The target is a Cupin 2 conserved barrel domain-containing protein from an unclassified Devosia, possibly a single domain of it: MPKIDNSQPAGFDIPGVRFTPIASPSRGSSETGVWRARVEPGHEGVRHHMTREEIIVAVGGEGFVRTERGSEALKPGDAYAVPAFTEFELVAAPDVAFEVMVVLPVGGRAVVGSEPPFVPPWSA

The starting binder is an antibody Fv: VH: QVQLVQSGAEVKKPGSSVKVSCKVSGGSLFFFAHNWVRQAPGQGLEWMGRIWLIIGEINYAQKFQGRVTITADESTSTAYMELSSLRSEDTAVYYCARIGFRGSDGIWGQGTMVTVSS VL: DIQMTQSPSSLSASVGDRVTITCQASQDIGDNLNWYQHKPGKAPNLLISDASRLQTGVPSRFSGSGSGTHFTFTISSLQPEDIATYYCQHYDDTSPITFGQGTKLEIK

The site has two faces. One is hydrophobic, with Ile14, Phe19, Val46, Val112, Phe118 and Trp122 among its residues. The other is a loop running through Gly113, Ser114, Glu115 and Pro116, which offers backbone polar groups, a hydroxyl and a negative charge. Binder residues are marked VH or VL throughout, and unmarked residues belong to the target. Numbering is sequential along each chain and follows no antibody scheme.

At the outset, VH Phe30, VH Phe31 and VH Phe32 of CDR-H1 lie against the hydrophobic face, while the backbone of VH Ala33 hydrogen-bonds to Glu115. From CDR-H2, VH Trp52, VH Ile54 and VH Ile55 gather around Phe118. VH Phe101 of CDR-H3 and VL Asp93 of CDR-L3 meet the loop.

All structures and binding effects here are predictions, not measurements, and may be mistaken. Each step edits the reference, meaning the best design so far, and is judged against it.

Step 1 applies VH p.Ser28Ala/p.Ala33Gly/p.Asp105Ala, and computed binding goes down. VH Ser28 only grazes Val46, and VH Asp105 sits close to the like charge of Glu115, so both look dispensable. Glycine at VH 33 could keep the backbone bond to Glu115 but may loosen the chain that presents it. The variant has no reliable pose, and the cost cannot be assigned to one edit.

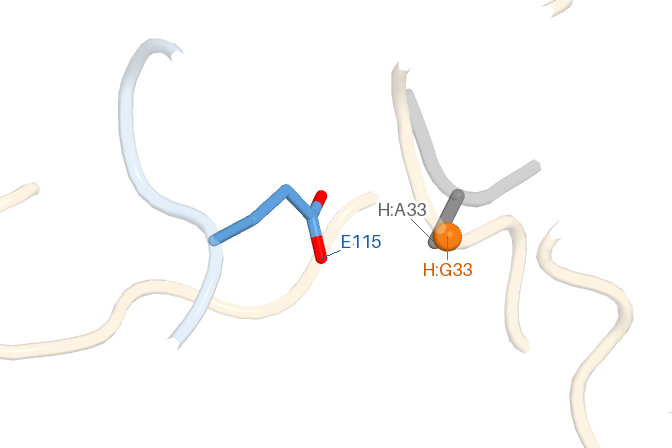
VH p.Ala33Gly beside Glu115, with the old side chain in gray, the new one in orange and target residues in blue. Here and below, any dashes link polar atoms that lie close in one sampled model; a bond that most other predictions lack is treated as absent in the text.

In step 2, VH p.Trp52Ile/p.Ile55Asp/p.Phe101Tyr is expected to give a much weaker binder. The edits remove the broad ring spanning Glu115, Pro116 and Phe118, put a charge where VH Ile55 touches Phe118, and add a hydroxyl to the ring beside the loop. Either of the first two could plausibly spoil the nonpolar packing, though the model cannot place this variant with confidence.

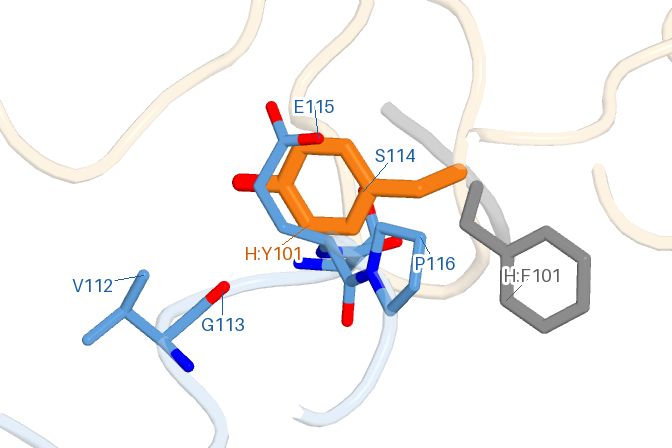
VH p.Phe101Tyr near Ser114, Glu115 and Pro116, with the variant laid onto the earlier design's pose.

Step 3 makes the single edit VH p.Ile54Phe. Computed binding goes down sharply. The isoleucine nestles against Phe118, Pro121 and Trp122, whereas the phenylalanine variant finds no dependable docking. Both side chains are hydrophobic, so shape is the likely trouble: a rigid ring may not fit where an aliphatic group does.

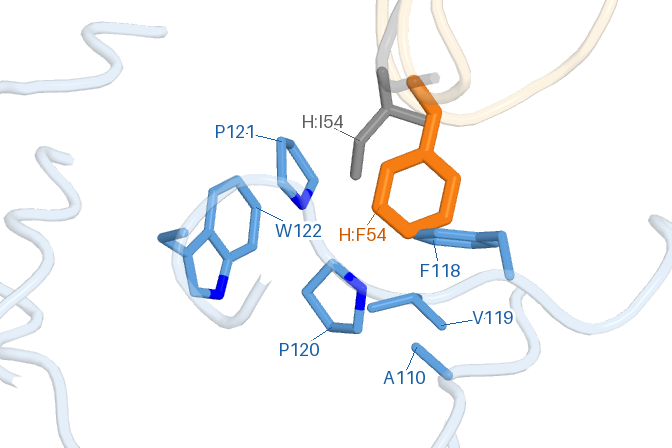
VH p.Ile54Phe among Phe118, Pro121 and Trp122, with the variant superposed on the earlier design's pose.

With VH p.Gly100His, step 4 is expected to yield a weaker binder. VH Gly100 brushes Ser114 and Glu115, and with histidine the pose becomes uncertain. A glycine with little contact can still matter, perhaps because it lets CDR-H3 bend or approach the target closely.

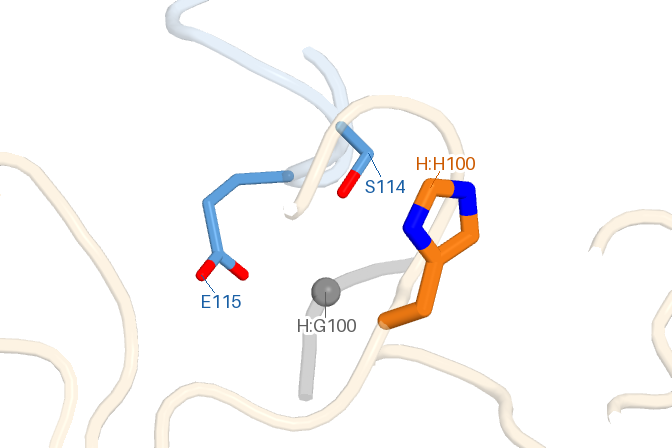
VH p.Gly100His next to Ser114 and Glu115, with the variant laid onto the earlier design's pose.

Step 5 combines VH p.Ile54Pro/p.Gly100Arg/p.Ser104Phe, and computed binding goes far down. Proline constrains the backbone at the contact with Phe118, Pro121 and Trp122, while bulky groups replace small ones that skim Ser114. No trustworthy pose emerges. The loss agrees with the sensitivity already seen at VH 54 and VH 100, without showing which edit dominates.

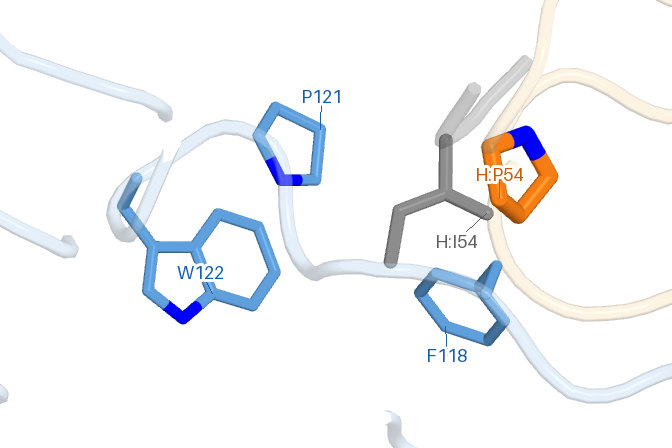
VH p.Ile54Pro with Phe118, Pro121 and Trp122.

The product of step 6, VH p.Phe32Leu/p.Phe101Ile/p.Arg102Glu, is expected to be a far weaker binder. It gives up the ring against Val46 and Val112 and the ring against Glu115 and Pro116. It also turns a positive charge at the edge of Ser114 into a negative one, near an already acidic loop. With the binding mode unresolved, all of these remain suspects.

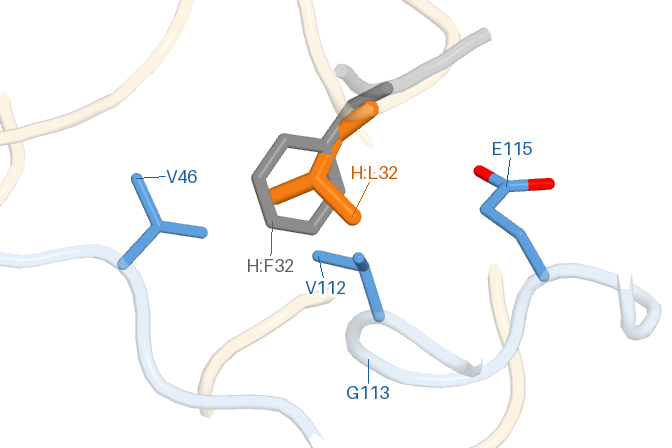
VH p.Phe32Leu near Val46, Val112, Gly113 and Glu115.

Step 7 introduces VH p.Ser104Lys, and computed binding goes up greatly. Like the serine, the lysine makes only glancing contact with Ser114. The visible change is at VH Phe101, which trades its backbone bond with Ser114 and its packing against Glu115 for a backbone hydrogen bond to Glu115. These contacts hardly explain so large a gain, although the added positive charge may ease the repulsion between VH Asp105 and Glu115. This variant becomes the reference.

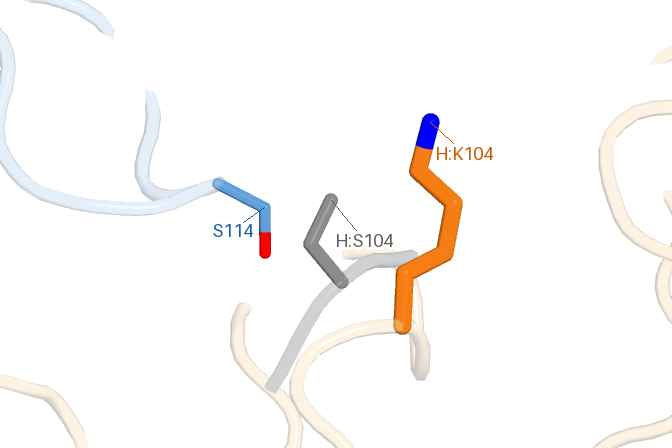
VH p.Ser104Lys beside Ser114.

Step 8 joins VH p.Ile54Val/p.Phe101Tyr with VL p.Ser95Tyr; computed binding goes down. Valine keeps the isoleucine's partners, Phe118, Pro121 and Trp122, and VL 95 has no lasting contact before or after. VH Tyr101, however, loses the bond to Glu115 and the contact with Pro116, and merely skims Ser114. That is the most visible cost, though the edit is not tested alone.

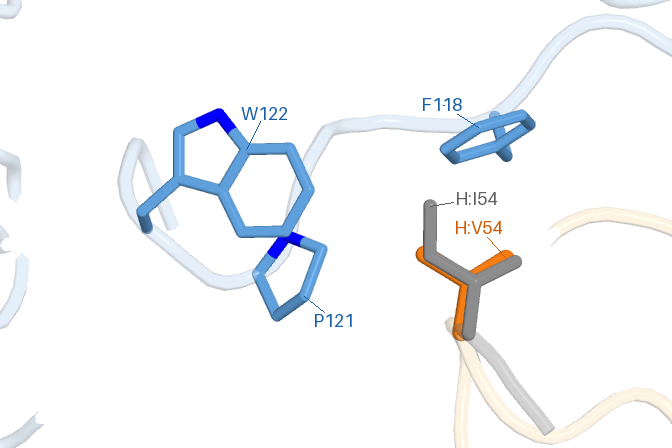
VH p.Ile54Val against Phe118, Pro121 and Trp122.

For step 9, the edits are VH p.Phe30Tyr/p.Ile54Phe/p.Phe101Ile, and a much weaker binder is expected. They alter the ring against Ile14 and Trp122, the aliphatic contact with Phe118 and the ring against Pro116, leaving the pose in doubt. Phenylalanine at VH 54 is damaging by itself in step 3 and could account for this result, so little is learned about its companions.

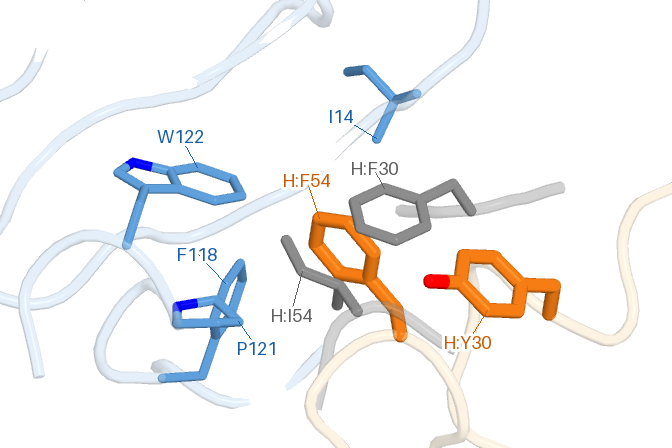
VH p.Ile54Phe and VH p.Phe30Tyr with Ile14, Phe118, Pro121 and Trp122.

Step 10 tests VL p.Asp93His alone, and computed binding goes down steeply. Histidine rests on Pro116 just as aspartate does, but VH Phe101 loses its backbone bond to Glu115. The harm therefore seems indirect, with a light-chain edit disturbing the way this version of CDR-H3 meets the loop.

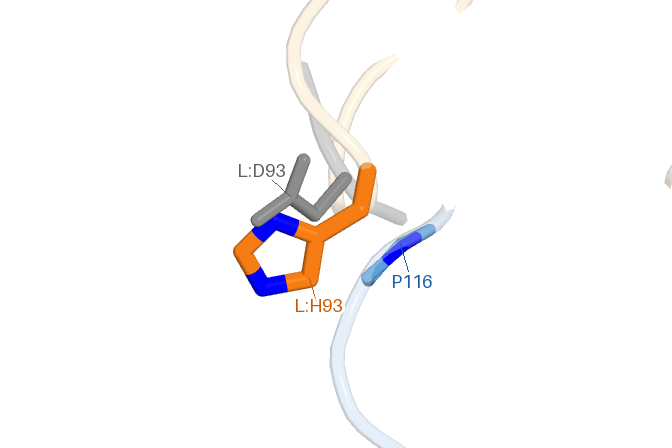
VL p.Asp93His at Pro116.

In step 11, VH p.Phe31Leu/p.Asp105Gln together with VL p.Asp93Asn is expected to make a far weaker binder. VH Phe31 reaches Ile14, Phe19, Val46 and Trp122, a spread that leucine may be too small to cover. The other edits neutralize VH Asp105, which in this reference hydrogen-bonds to Ser114, and the aspartate beside Pro116. No credible pose is available to separate their effects.

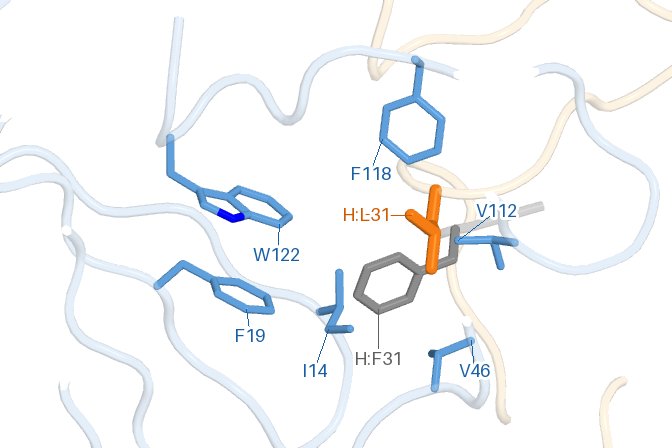
VH p.Phe31Leu amid Ile14, Phe19, Val46 and Trp122.

Step 12 pairs VH p.Ile54Leu/p.Asp105Thr with VL p.Asp93Glu, and computed binding stays about level. Leucine keeps Phe118 but lets go of Pro121 and Trp122. Threonine removes the charge near Glu115 along with the hydrogen bond to Ser114. The longer VL Glu93 forms a salt bridge with Arg109 and lies along Pro116 and Pro117. CDR-H1 also shifts toward Pro15, and VH Phe101 loses its bond to Glu115. Gains and losses appear to cancel, and the reference stands.

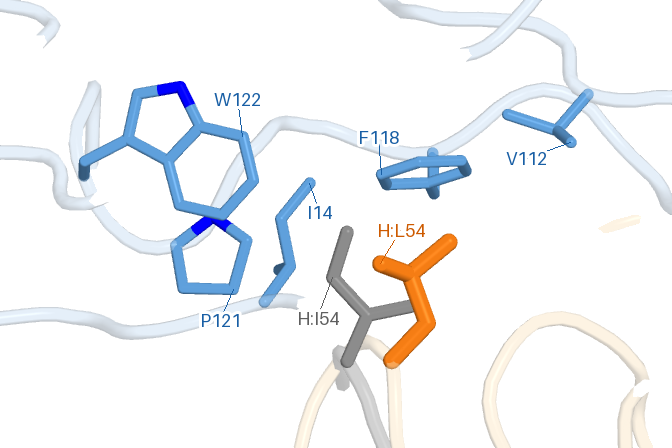
VH p.Ile54Leu near Phe118, Pro121 and Trp122.

After VH p.Gly100Tyr/p.Arg102Lys/p.Asp105Pro in step 13, computed binding goes down heavily. Lysine preserves the charge at VH 102, but proline removes the side-chain bond to Ser114 and tyrosine puts a large ring where glycine skirts the loop. The model settles on no convincing arrangement. Histidine, arginine and tyrosine at VH 100 have each now appeared in a losing variant, though only histidine is tested alone.

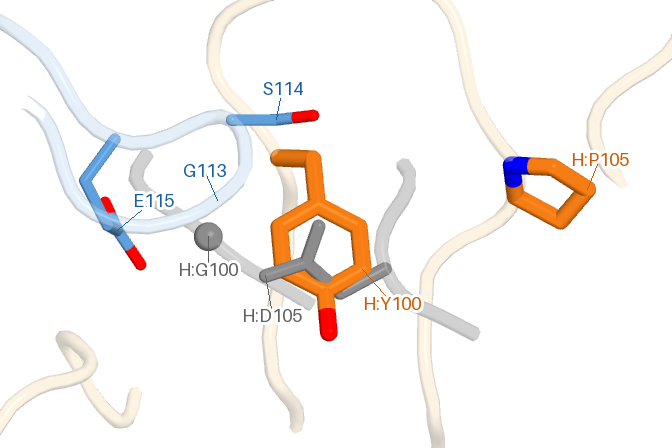
VH p.Gly100Tyr and VH p.Asp105Pro beside Gly113, Ser114 and Glu115.

Step 14 makes VH p.Ile99Lys, which leaves computed binding essentially unchanged. Where isoleucine scarcely reaches Ser114, lysine lies along Ser114 and Glu115 and hydrogen-bonds to the Ser114 backbone. VH Gly100 gains a backbone bond with Ser114, and VH Phe32 picks up Gly113 and Glu115. In exchange, VH Phe101 loses its hold on Glu115 and Pro116, and VH Phe31 leaves Phe19. The new bonds seem only to replace what is lost, and the edit is not kept.

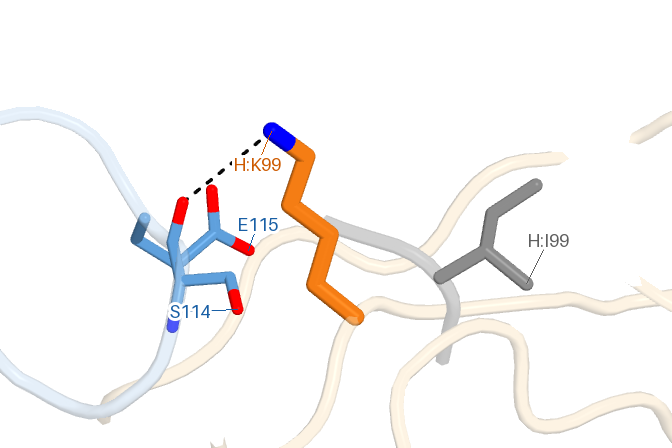
VH p.Ile99Lys with Ser114 and Glu115.

Step 15 brings together VH p.Ile99Lys/p.Phe101Tyr and VL p.Asp93His, and the result is expected to be a stronger binder. VH Lys99, VH Gly100 and VH Phe32 make the same new contacts as in step 14. This time the ring at VH 101 has another home: tyrosine lies against Arg47 and Gly113 and hydrogen-bonds to the Arg47 backbone. VL His93 stays on Pro116, and VH Asp105 no longer crowds Glu115.

None of these edits has helped before. A reasonable inference is that the lysine rearranges CDR-H3, letting tyrosine reach a new partner and making the bond lost in step 10 unnecessary. The shares of tyrosine and histidine cannot be separated. All three edits pass into the new reference.

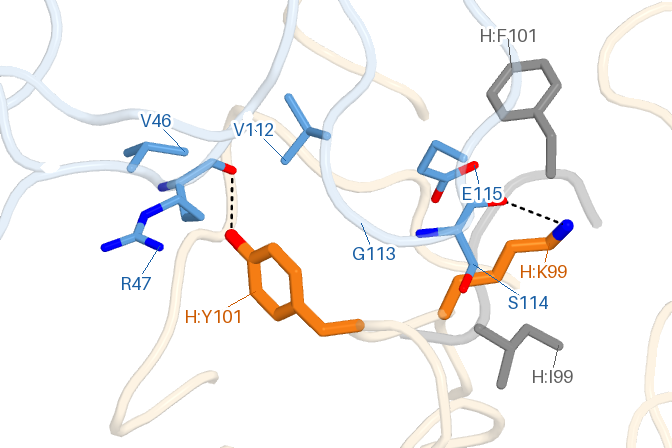
VH p.Phe101Tyr and VH p.Ile99Lys near Arg47, Gly113, Ser114 and Glu115, with the old binder laid onto the new pose.

With VH p.Trp52Leu in step 16, computed binding goes down markedly. Tryptophan spans Glu115, Pro116 and Phe118, while leucine keeps no stable contact with the target. VH Lys99 also loses its bond to the Ser114 backbone. The large ring probably both covers surface and steadies the loop for its neighbors, a reading that also fits the isoleucine variant of step 2.

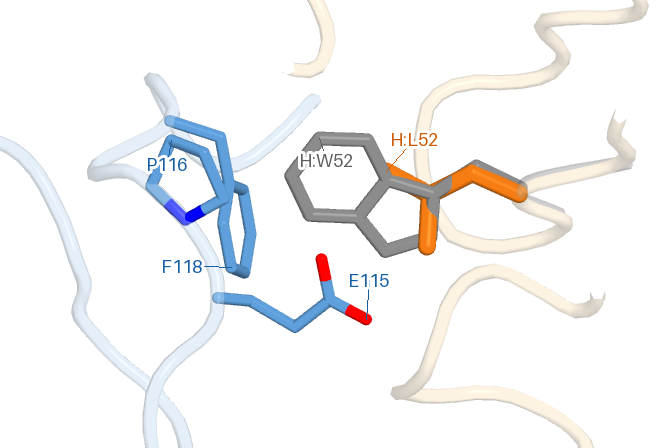
VH p.Trp52Leu facing Glu115, Pro116 and Phe118.

Step 17 applies VH p.Phe30Tyr/p.Ile54Val/p.Gly103Ser, and computed binding goes up. VH Tyr30 keeps Ile14 and Trp122, and VH 103 stays clear of the target. The shorter VH Val54 holds Phe118 and Pro121 but releases Trp122, while VH Phe31 gains Phe118 and Trp122. Valine may make room for that ring, but it also appears in the losing step 8, and no edit here is isolated. All three are kept.

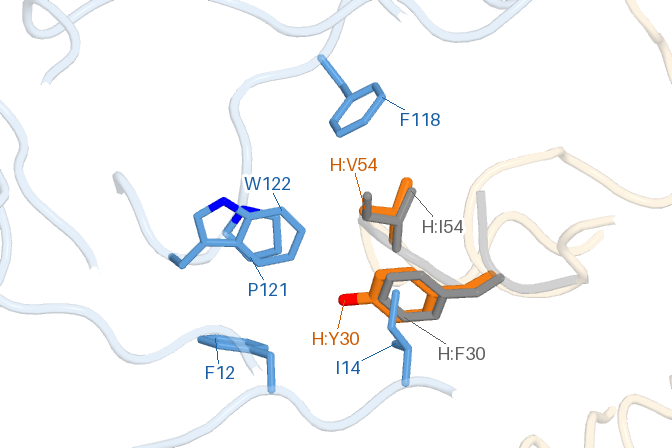
VH p.Ile54Val and VH p.Phe30Tyr with Ile14, Phe118, Pro121 and Trp122.

The best design overall carries VH p.Phe30Tyr/p.Ile54Val/p.Ile99Lys/p.Phe101Tyr/p.Gly103Ser/p.Ser104Lys and VL p.Asp93His. Its interface is modelled with confidence, and it is expected to be a far stronger binder than the start: VH: QVQLVQSGAEVKKPGSSVKVSCKVSGGSLYFFAHNWVRQAPGQGLEWMGRIWLVIGEINYAQKFQGRVTITADESTSTAYMELSSLRSEDTAVYYCARKGYRSKDGIWGQGTMVTVSS VL: DIQMTQSPSSLSASVGDRVTITCQASQDIGDNLNWYQHKPGKAPNLLISDASRLQTGVPSRFSGSGSGTHFTFTISSLQPEDIATYYCQHYDHTSPITFGQGTKLEIK

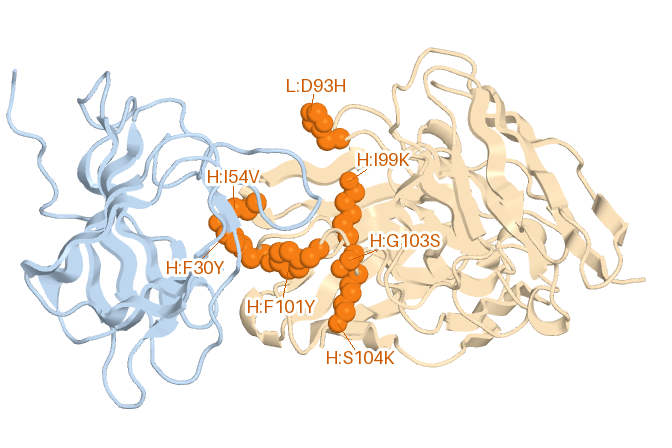
The whole final complex, with the target in pale blue, the binder in pale orange and the side chains that differ from the start as orange spheres.

On the hydrophobic face, the predictions favor aromatic rings at VH 30, 31 and 32, with VH Phe31 reaching most widely. Around Phe118 they favor tryptophan at VH 52 and modest aliphatic side chains at VH 54 and 55.

Along the loop, they favor hydrogen bonding and added positive charge. VH Lys99, VH Gly100 and VH Asp105 bond to Ser114, the VH Ala33 backbone and VL Tyr91 bond to Glu115, and VH Tyr101 reaches the backbone of Arg47. Lysine at VH 104 gives the largest predicted gain with almost no direct contact.

The edits most clearly to avoid are a smaller side chain at VH 52, phenylalanine at VH 54 and bulk at VH 100. Tyrosine at VH 101 and histidine at VL 93 are favored only together and alongside VH Lys99, so they are best carried as a set.